Phospholipase A2 poses a mixed chemical problem: the site considered here sets greasy helical surfaces beside loops and positively charged side chains. A small helical binder has to cover the former while accommodating the latter.

The target sequence: MHLFTLLWYNLKFSLHEVFRLVAIHGRWCGPNWTDGRAISARDYKLQGGDFKGSCVDSLDCACREHDKGCSGKSGCSAAADRKLAAKAQWIALTNPKLRSVAQVIASGIALASLTRSR

The starting minibinder: MSLEEQFEFLQKMLYYLVHRVYENEEDDDEEREEKKKRGIKIVEMLKSIVENNLDVNDPIVKKMLEFADEVIEYLKQ

Backbone model:
């Protein structure tokens, strides 16, 4: 609820612009972007989601695995974040077509992980 | 990268940040407040980077700084 309030208030833009903030890449890459739906990995799991939906590429598959590891009440672990950041950085180095978006994912996850107290 | 693209990049990064502050349902009030304080410090650092590296008179840069301030205010709640 707070995330939608911040997003709606600060942007005051079309639904297309809201989707650009959650749907960073593919079907799984982005906060609250899970199996092509604008819901959290937590809610997706509670609705019976099994994390077996398709990926559009290797970065998206890495995001799917990260979403699966973030679907509990406690959210994302430091280990899940480090794994996605490392995979995204490797993809950025080795795949020019995905470099830009992989850098966004790696940077966003790294930045967000700095809020963790433990 | 254009200023518009840089603004979209900033929006995505700060949305990730805010999502992480609130995503752990098992946080108590003290843990939540600590994440908010860390989040505020991170946004203030990013705001300083924007102010020191971009033209603060550019309308897009003004929007970037406004957005950062709104995120800070949201985290203070």
């Amino acid at each position: 609820m707070h995330l939608f309030t911040l997003l709606w208030y600060n942007l005051k833009f079309s639904l297309h612009e809201v989707f650009r903030l959650v749907a960073i890449h593919g079907r799984w890459c982005g906060p609250n972007w899970t199996d092509g739906r604008a819901i959290s990995a937590r809610d997706y799991k509670l609705q019976g989601g099994d994390f077996k939906g398709s990926c559009v590429d290797s970065l998206d598959c890495a995001c799917r695995e990260h979403d699966k590891g973030c679907s509990g009440k406690s959210g994302c672990s430091a280990a899940a974040d480090r794994k996605l950041a490392a995979k995204a950085q490797w993809i950025a180095l080795t795949n020019p077509k995905l470099r830009s978006v992989a850098q966004v994912i790696a940077s966003g996850i790294a930045l967000a992980s700095l809020t963790r107290s433990r | 990268m254009s200023l518009e693209e840089q603004f979209e990049f900033l929006q995505k990064m700060l949305y990730y940040l805010v999502h992480r502050v609130y995503e752990n349902e098992e946080d108590d009030d003290e843990e939540r407040e600590e994440k908010k304080k860390r989040g505020i410090k991170i946004v203030e650092m990013l705001k300083s980077i924007v102010e020191n590296n971009l033209d603060v008179n550019d309308p897009i840069v003004k929007k970037m700084l406004e957005f950062a301030d709104e995120v800070i205010e949201y985290l203070k709640q």

All structures and binding effects here are computed estimates that experiments would have to confirm. Each design is made from, and compared with, the best so far, called the reference.

## Positions 16 and 23

Is p.Tyr16Phe/p.Glu23Arg predicted to enhance affinity, reduce it or leave it alone? It is predicted to reduce it greatly.

In the reference, Tyr16 on the binder's first helix lies against the target's Ile24, Pro31, Gly108 and Ile109, while binder Glu23 hydrogen-bonds to the backbone of target Cys76. The changes remove a hydroxyl and reverse a charge. The variant cannot be placed reliably on the target, so its contacts are unknown and neither change can be singled out.

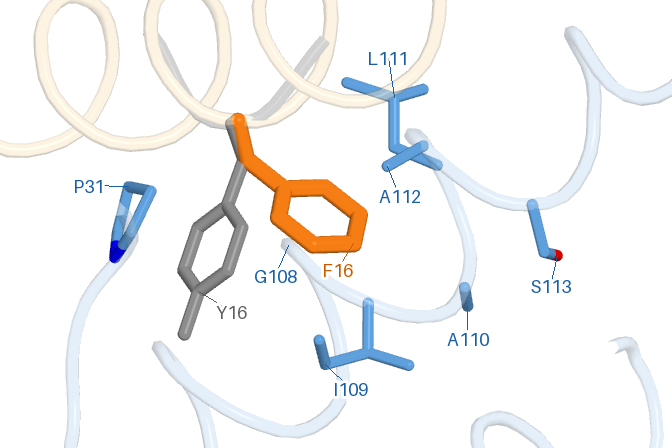
The p.Tyr16Phe change, overlaid on the earlier pose near target Pro31, Gly108 and Ile109, with the old side chain gray, the new one orange and target residues blue. Here and below, any dashes link polar atoms that lie close in one sampled model; some don't hold up in repeat predictions, and the text doesn't count them.

## Positions 24, 38 and 39

Does p.Asn24Tyr/p.Arg38Thr/p.Gly39Gln bind more tightly or more loosely in the model? Far more loosely.

The binder's loop residue Asn24 normally hydrogen-bonds to the backbone of target Ser74. On its second helix, Arg38 rests on target Thr115, which Gly39 only grazes. Bulk at 24 and 39 or a shorter reach at 38 could upset this fit, but no dependable pose emerges to show which.

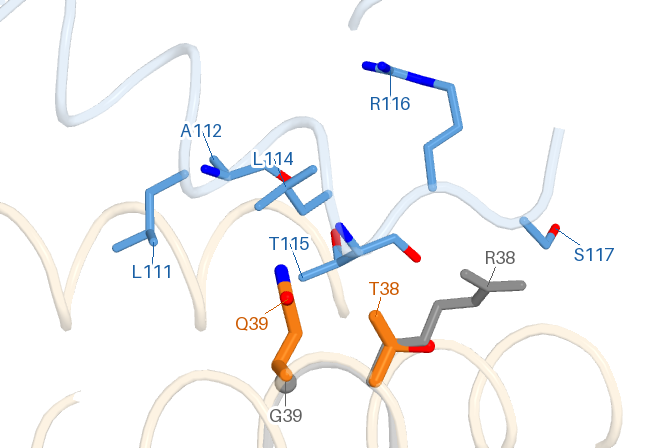
The p.Arg38Thr/p.Gly39Gln changes, overlaid on the earlier pose near target Leu114, Thr115 and Arg116.

## Positions 9, 11 and 20

Is predicted binding diminished in p.Phe9His/p.Gln11Lys/p.Arg20Val? No, it is enhanced, and this design becomes the reference.

All three sit on the first helix. Binder Arg20 paired with target Asp81 but lay close to the positive target Arg116. Valine gives up that pairing and touches Ala112 and Arg116, which now forms a salt bridge with binder Glu23. Relief of repulsion is a plausible benefit, though the changes share the credit. His9 keeps phenylalanine's contact with target Val104 and adds a hydrogen bond to Ser107. Lys11, replacing a glutamine that brushed target Leu21, brings a like charge near target Arg20.

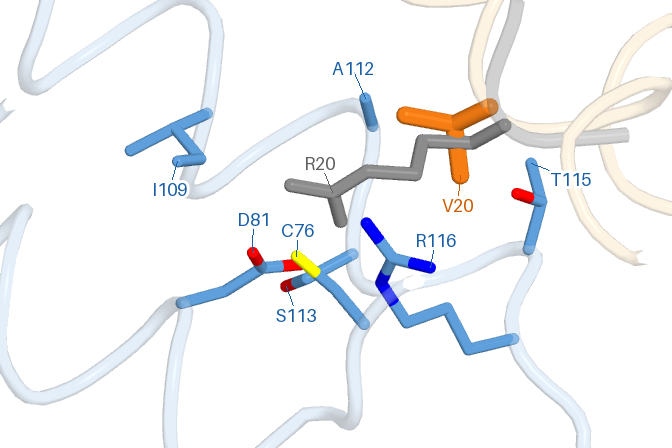
The p.Arg20Val change, with target Asp81, Ala112 and Arg116.

## Positions 9 and 25

Would you expect p.His9Pro/p.Glu25Asp to improve, impair or maintain binding? It likely impairs it severely.

Binder Pro9 still touches target Val104 but loses the hydrogen bond to Ser107, and proline tends to disrupt helices. In the binder's loop, the shorter Asp25 keeps the salt bridge to target Arg42 but loses the packing and backbone hydrogen bond with Lys73. Either change could be responsible.

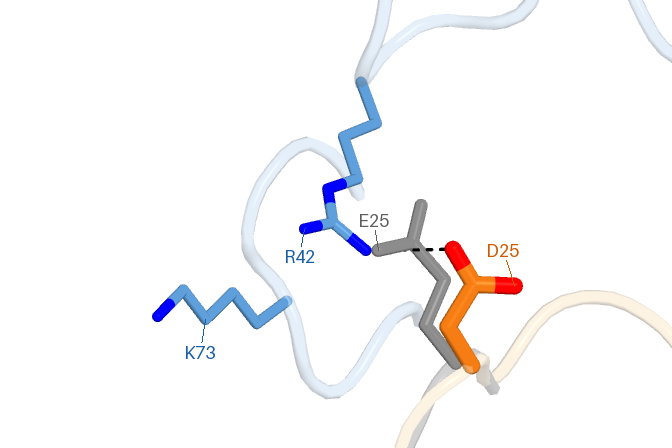
The p.Glu25Asp change, with target Arg42 and Lys73.

## Position 23

Does p.Glu23Asp make the binder bind better? No, predicted binding stays about the same, and the reference stands.

At the end of the first helix, aspartate keeps the salt bridge to target Arg116 while giving up contact with Gly75 and the hydrogen bond to the Cys76 backbone. This suggests that charge matters more here than reach.

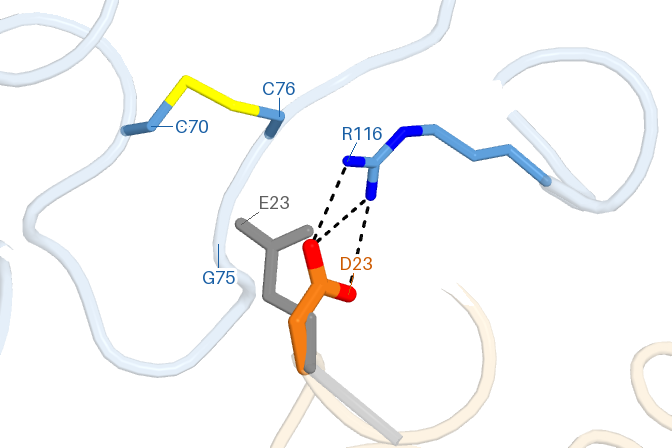
The p.Glu23Asp change, with target Gly75, Cys76 and Arg116.

## Position 16

How would you classify p.Tyr16Pro? As strongly affinity-reducing, by prediction.

The binder's tyrosine spans target Pro31, Gly108, Ile109 and Ala112, whereas proline reaches only Pro31. The binder shifts, and the salt bridge from its Glu8 to target Arg20 breaks. Losing a broad ring and removing a backbone hydrogen-bond donor in mid-helix probably both contribute.

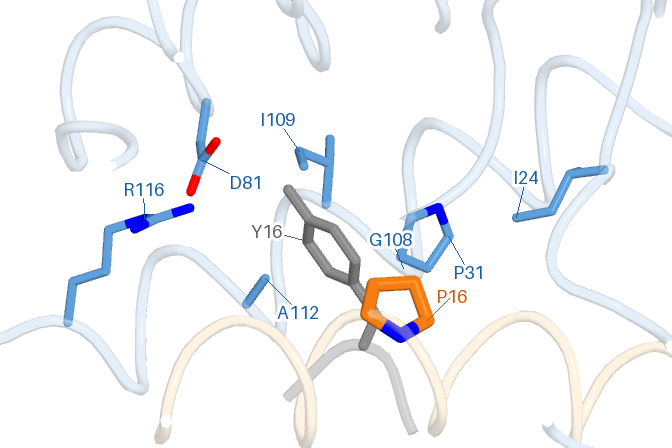
The p.Tyr16Pro change, with target Pro31, Gly108, Ile109 and Ala112.

## Positions 8 and 15

Is p.Glu8Asp/p.Tyr15Phe modelled as a tighter or a looser binder? Tighter, and both changes are carried forward.

Binder Asp8 preserves the salt bridge to target Arg20. Further along the helix, Phe15 keeps tyrosine's contacts with target Leu21, Val22 and Pro31, and exchanges Phe4 and Trp8 for Tyr9. A ring without a hydroxyl may suit these largely nonpolar surroundings, but neither change is tested alone.

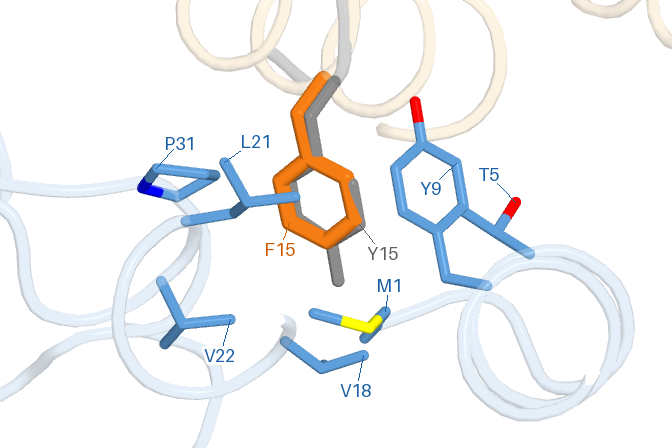
The p.Tyr15Phe change, with target Tyr9, Leu21, Val22 and Pro31.

## Position 20

Does p.Val20Ala weaken computed binding? No, it strengthens it, and alanine joins the reference.

The smaller side chain still touches target Ala112 but no longer Arg116. Nearby, binder Met13 gains contact with target Leu111, and binder Tyr16 hydrogen-bonds to the backbone of target Gly30. Alanine favors a helix more than valine does, and its methyl group may let this one settle more comfortably.

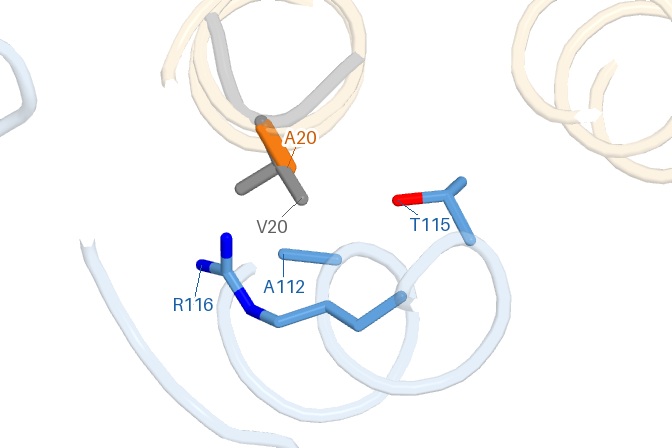
The p.Val20Ala change, with target Ala112, Thr115 and Arg116.

## Position 17

What is your estimate for p.Leu17Phe: improved, impaired or maintained binding? Likely much impaired.

Leucine on the first helix meets target Thr115, and phenylalanine reaches Leu111 as well. However, binder Ile42 loses Leu111, and binder Arg38 loses both Thr115 and its hydrogen bond to the Arg116 backbone. The ring seems to gain its contact by crowding out the second helix.

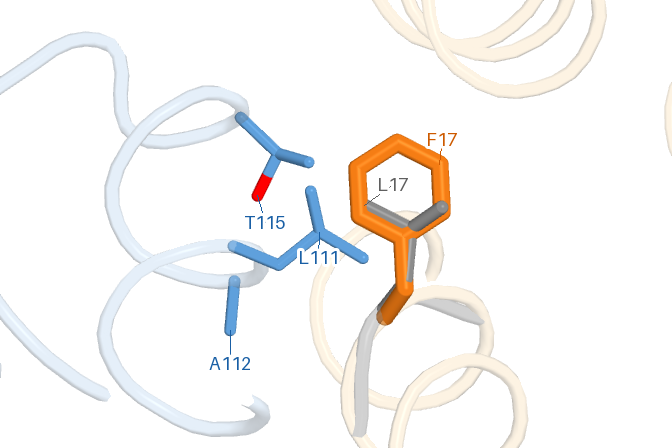
The p.Leu17Phe change, with target Leu111, Ala112 and Thr115.

## Position 70

Does p.Glu70Gln raise predicted binding? No, it stays roughly level, and the change is not kept.

On the binder's third helix, either side chain rests against target Leu11, although binder Tyr74 loses touch with target Asn10 in the variant. A leucine neighbor offers no charge to pair with, which may explain the indifference.

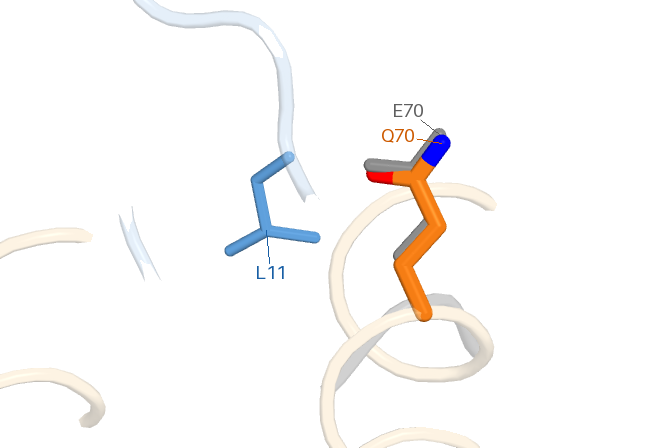
The p.Glu70Gln change, with target Leu11.

## Positions 25 and 26

Is p.Glu25Arg/p.Glu26Pro expected to be affinity-enhancing, affinity-reducing or neutral? Affinity-reducing, by a wide margin.

Both of the binder's loop glutamates lay against target Lys73, and Glu25 paired with Arg42. Arginine now puts a positive charge beside Arg42, and the backbone hydrogen bond to Lys73 disappears. Pro26 touches target Ser74 instead, while binder Asn24 loses its hydrogen bond there. Repulsion and a stiffened loop are both plausible causes.

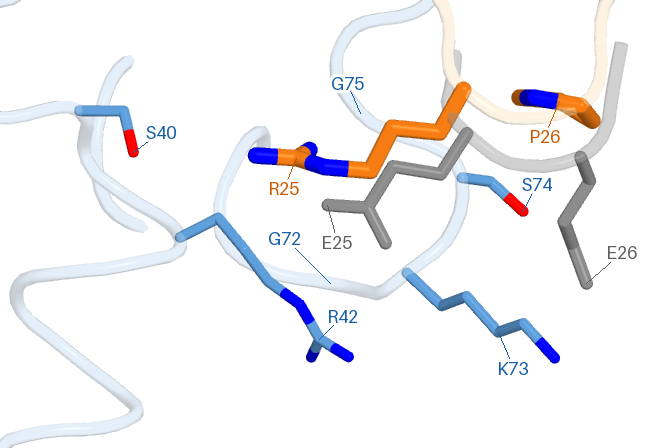
The p.Glu25Arg/p.Glu26Pro changes, with target Arg42, Lys73 and Ser74.

## Positions 9, 16 and 20

Does p.His9Ser/p.Tyr16Gly/p.Ala20Gly hold the target more tightly or more loosely? Much more loosely, the model predicts.

Binder Ser9 hardly reaches target Val104. Gly16 abandons tyrosine's broad packing and its bond to target Gly30, and Gly20 gives up alanine's seat on Ala112. Glycines also make a helix floppier. The individual costs are inseparable, but evidently shrinking side chains is no general recipe.

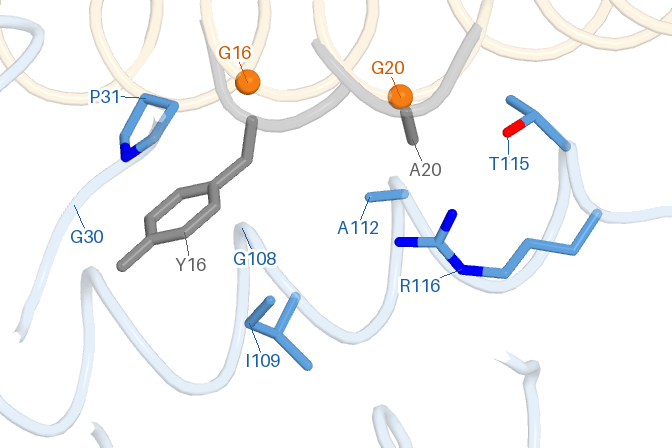
The p.Tyr16Gly/p.Ala20Gly changes, with target Gly30, Pro31, Ile109 and Ala112.

## Positions 25, 26 and 74

Is modelled binding diminished in p.Glu25Asp/p.Glu26Ser/p.Tyr74Asp? Yes, greatly.

The shortened loop residues lose their hold on target Arg42 and Lys73. On the third helix, Tyr74 covered target Leu6 and Asn10, whereas Asp74 hydrogen-bonds to Leu15 and His16. The binder has shifted, also breaking the salt bridge from its Asp8 to target Arg20, and the new bonds apparently fail to compensate.

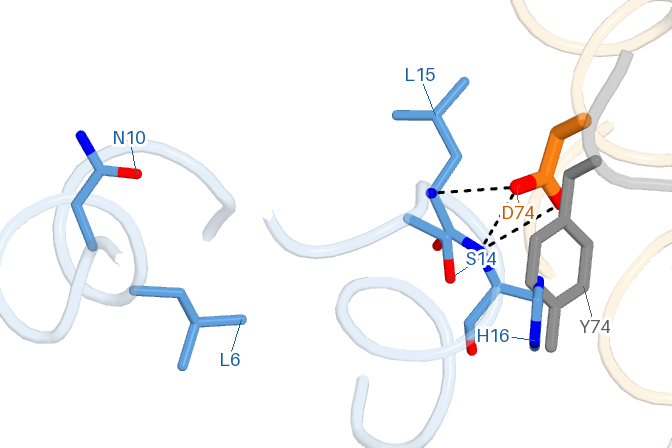
The p.Tyr74Asp change, with target Leu6, Asn10, Leu15 and His16.

## Position 35

Should p.Lys35Asp improve, impair or maintain binding? It likely impairs it.

Lys35 on the second helix only skims target Thr115, Arg116 and Ser117. An acid might seem suited to Arg116, but Asp35 forms no salt bridge. Binder Arg38 moves its hydrogen bond from the backbone of target Arg116 to that of Thr115. These small rearrangements do not clearly explain the result.

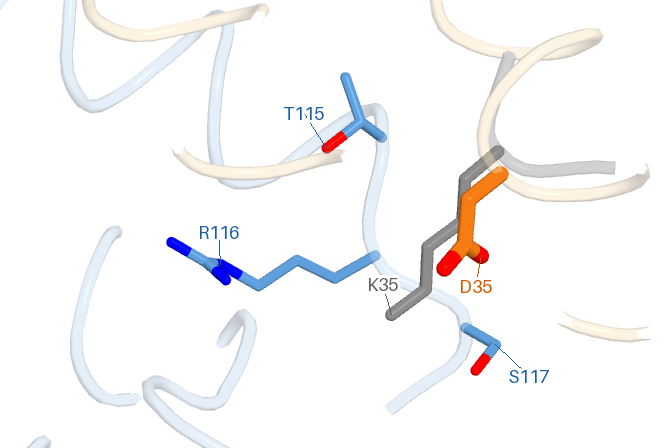
The p.Lys35Asp change, with target Thr115, Arg116 and Ser117.

## Positions 11, 25 and 74

Does p.Lys11Trp/p.Glu25Ser/p.Tyr74Gln bind any better? No, it is predicted to bind worse.

Binder Trp11 keeps contact with target Leu21 and removes the like charge near target Arg20. But Ser25 lets go of target Arg42 and Lys73, and Gln74 of Leu6 and Asn10. Any benefit from tryptophan may be hidden by these losses.

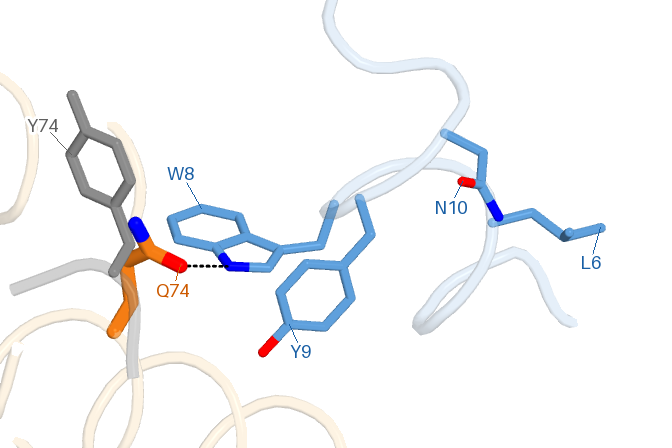
The p.Tyr74Gln change, with target Leu6 and Asn10.

## Positions 11, 38 and 39

In which direction does p.Lys11Ile/p.Arg38Ser/p.Gly39Gln move predicted affinity? Sharply down.

The binder shifts, with Ile11 meeting target Phe4 instead of Leu21 and binder Asp8 parting from target Arg20. Ser38 loses arginine's hydrogen bond to the target Arg116 backbone and scarcely reaches Thr115, to which Gln39 now hydrogen-bonds. Both designs that shorten 38 and enlarge 39 fare badly, though each carries another change too.

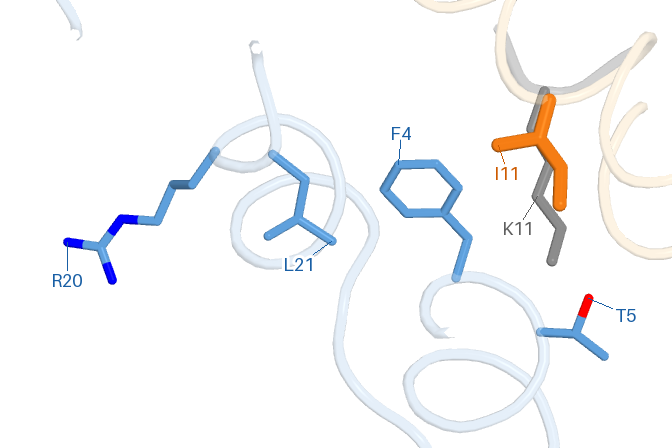
The p.Lys11Ile change, with target Phe4, Arg20 and Leu21.

## What this target asks of a binder

The best design overall carries p.Glu8Asp/p.Phe9His/p.Gln11Lys/p.Tyr15Phe/p.Arg20Ala. It has a confidently modelled interface and is predicted to bind far better than the start.

Its sequence: MSLEEQFDHLKKMLFYLVHAVYENEEDDDEEREEKKKRGIKIVEMLKSIVENNLDVNDPIVKKMLEFADEVIEYLKQ

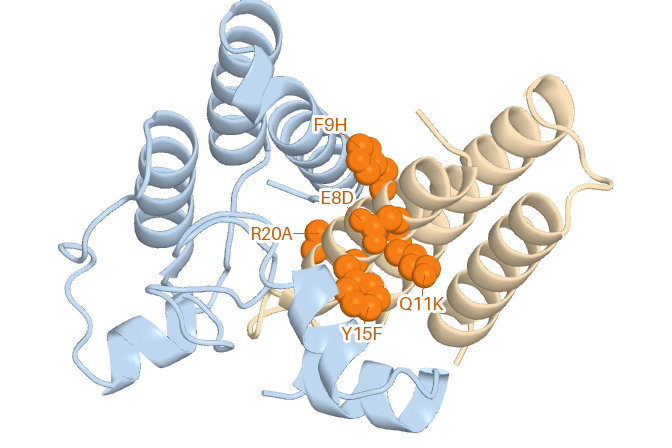
The final complex, with the target pale blue, the binder pale orange and side chains that differ from the start as orange spheres.

The predictions favor an unbroken first helix with aromatic rings at its center: binder Phe15 against target Leu7, Phe13 and Leu21, and binder Tyr16 across target Pro31, Gly108 and Ile109. Beside them, position 17 does better with leucine than phenylalanine, and position 20 does best with alanine facing target Ala112.

Around this core, they favor acids facing the target's arginines: binder Asp8 at Arg20, either acid at 23 for Arg116, and binder Glu25 at Arg42. The best design also keeps its Arg38 by target Thr115 and its Tyr74 on target Leu6 and Asn10, though these and the acids at 8 and 25 are only varied alongside other changes. Position 70 accepts glutamate or glutamine.

The predictions argue against designs that put proline or glycine into the first helix's binding face, crowd position 17, shorten or reverse the loop's acids, or place aspartate at 35.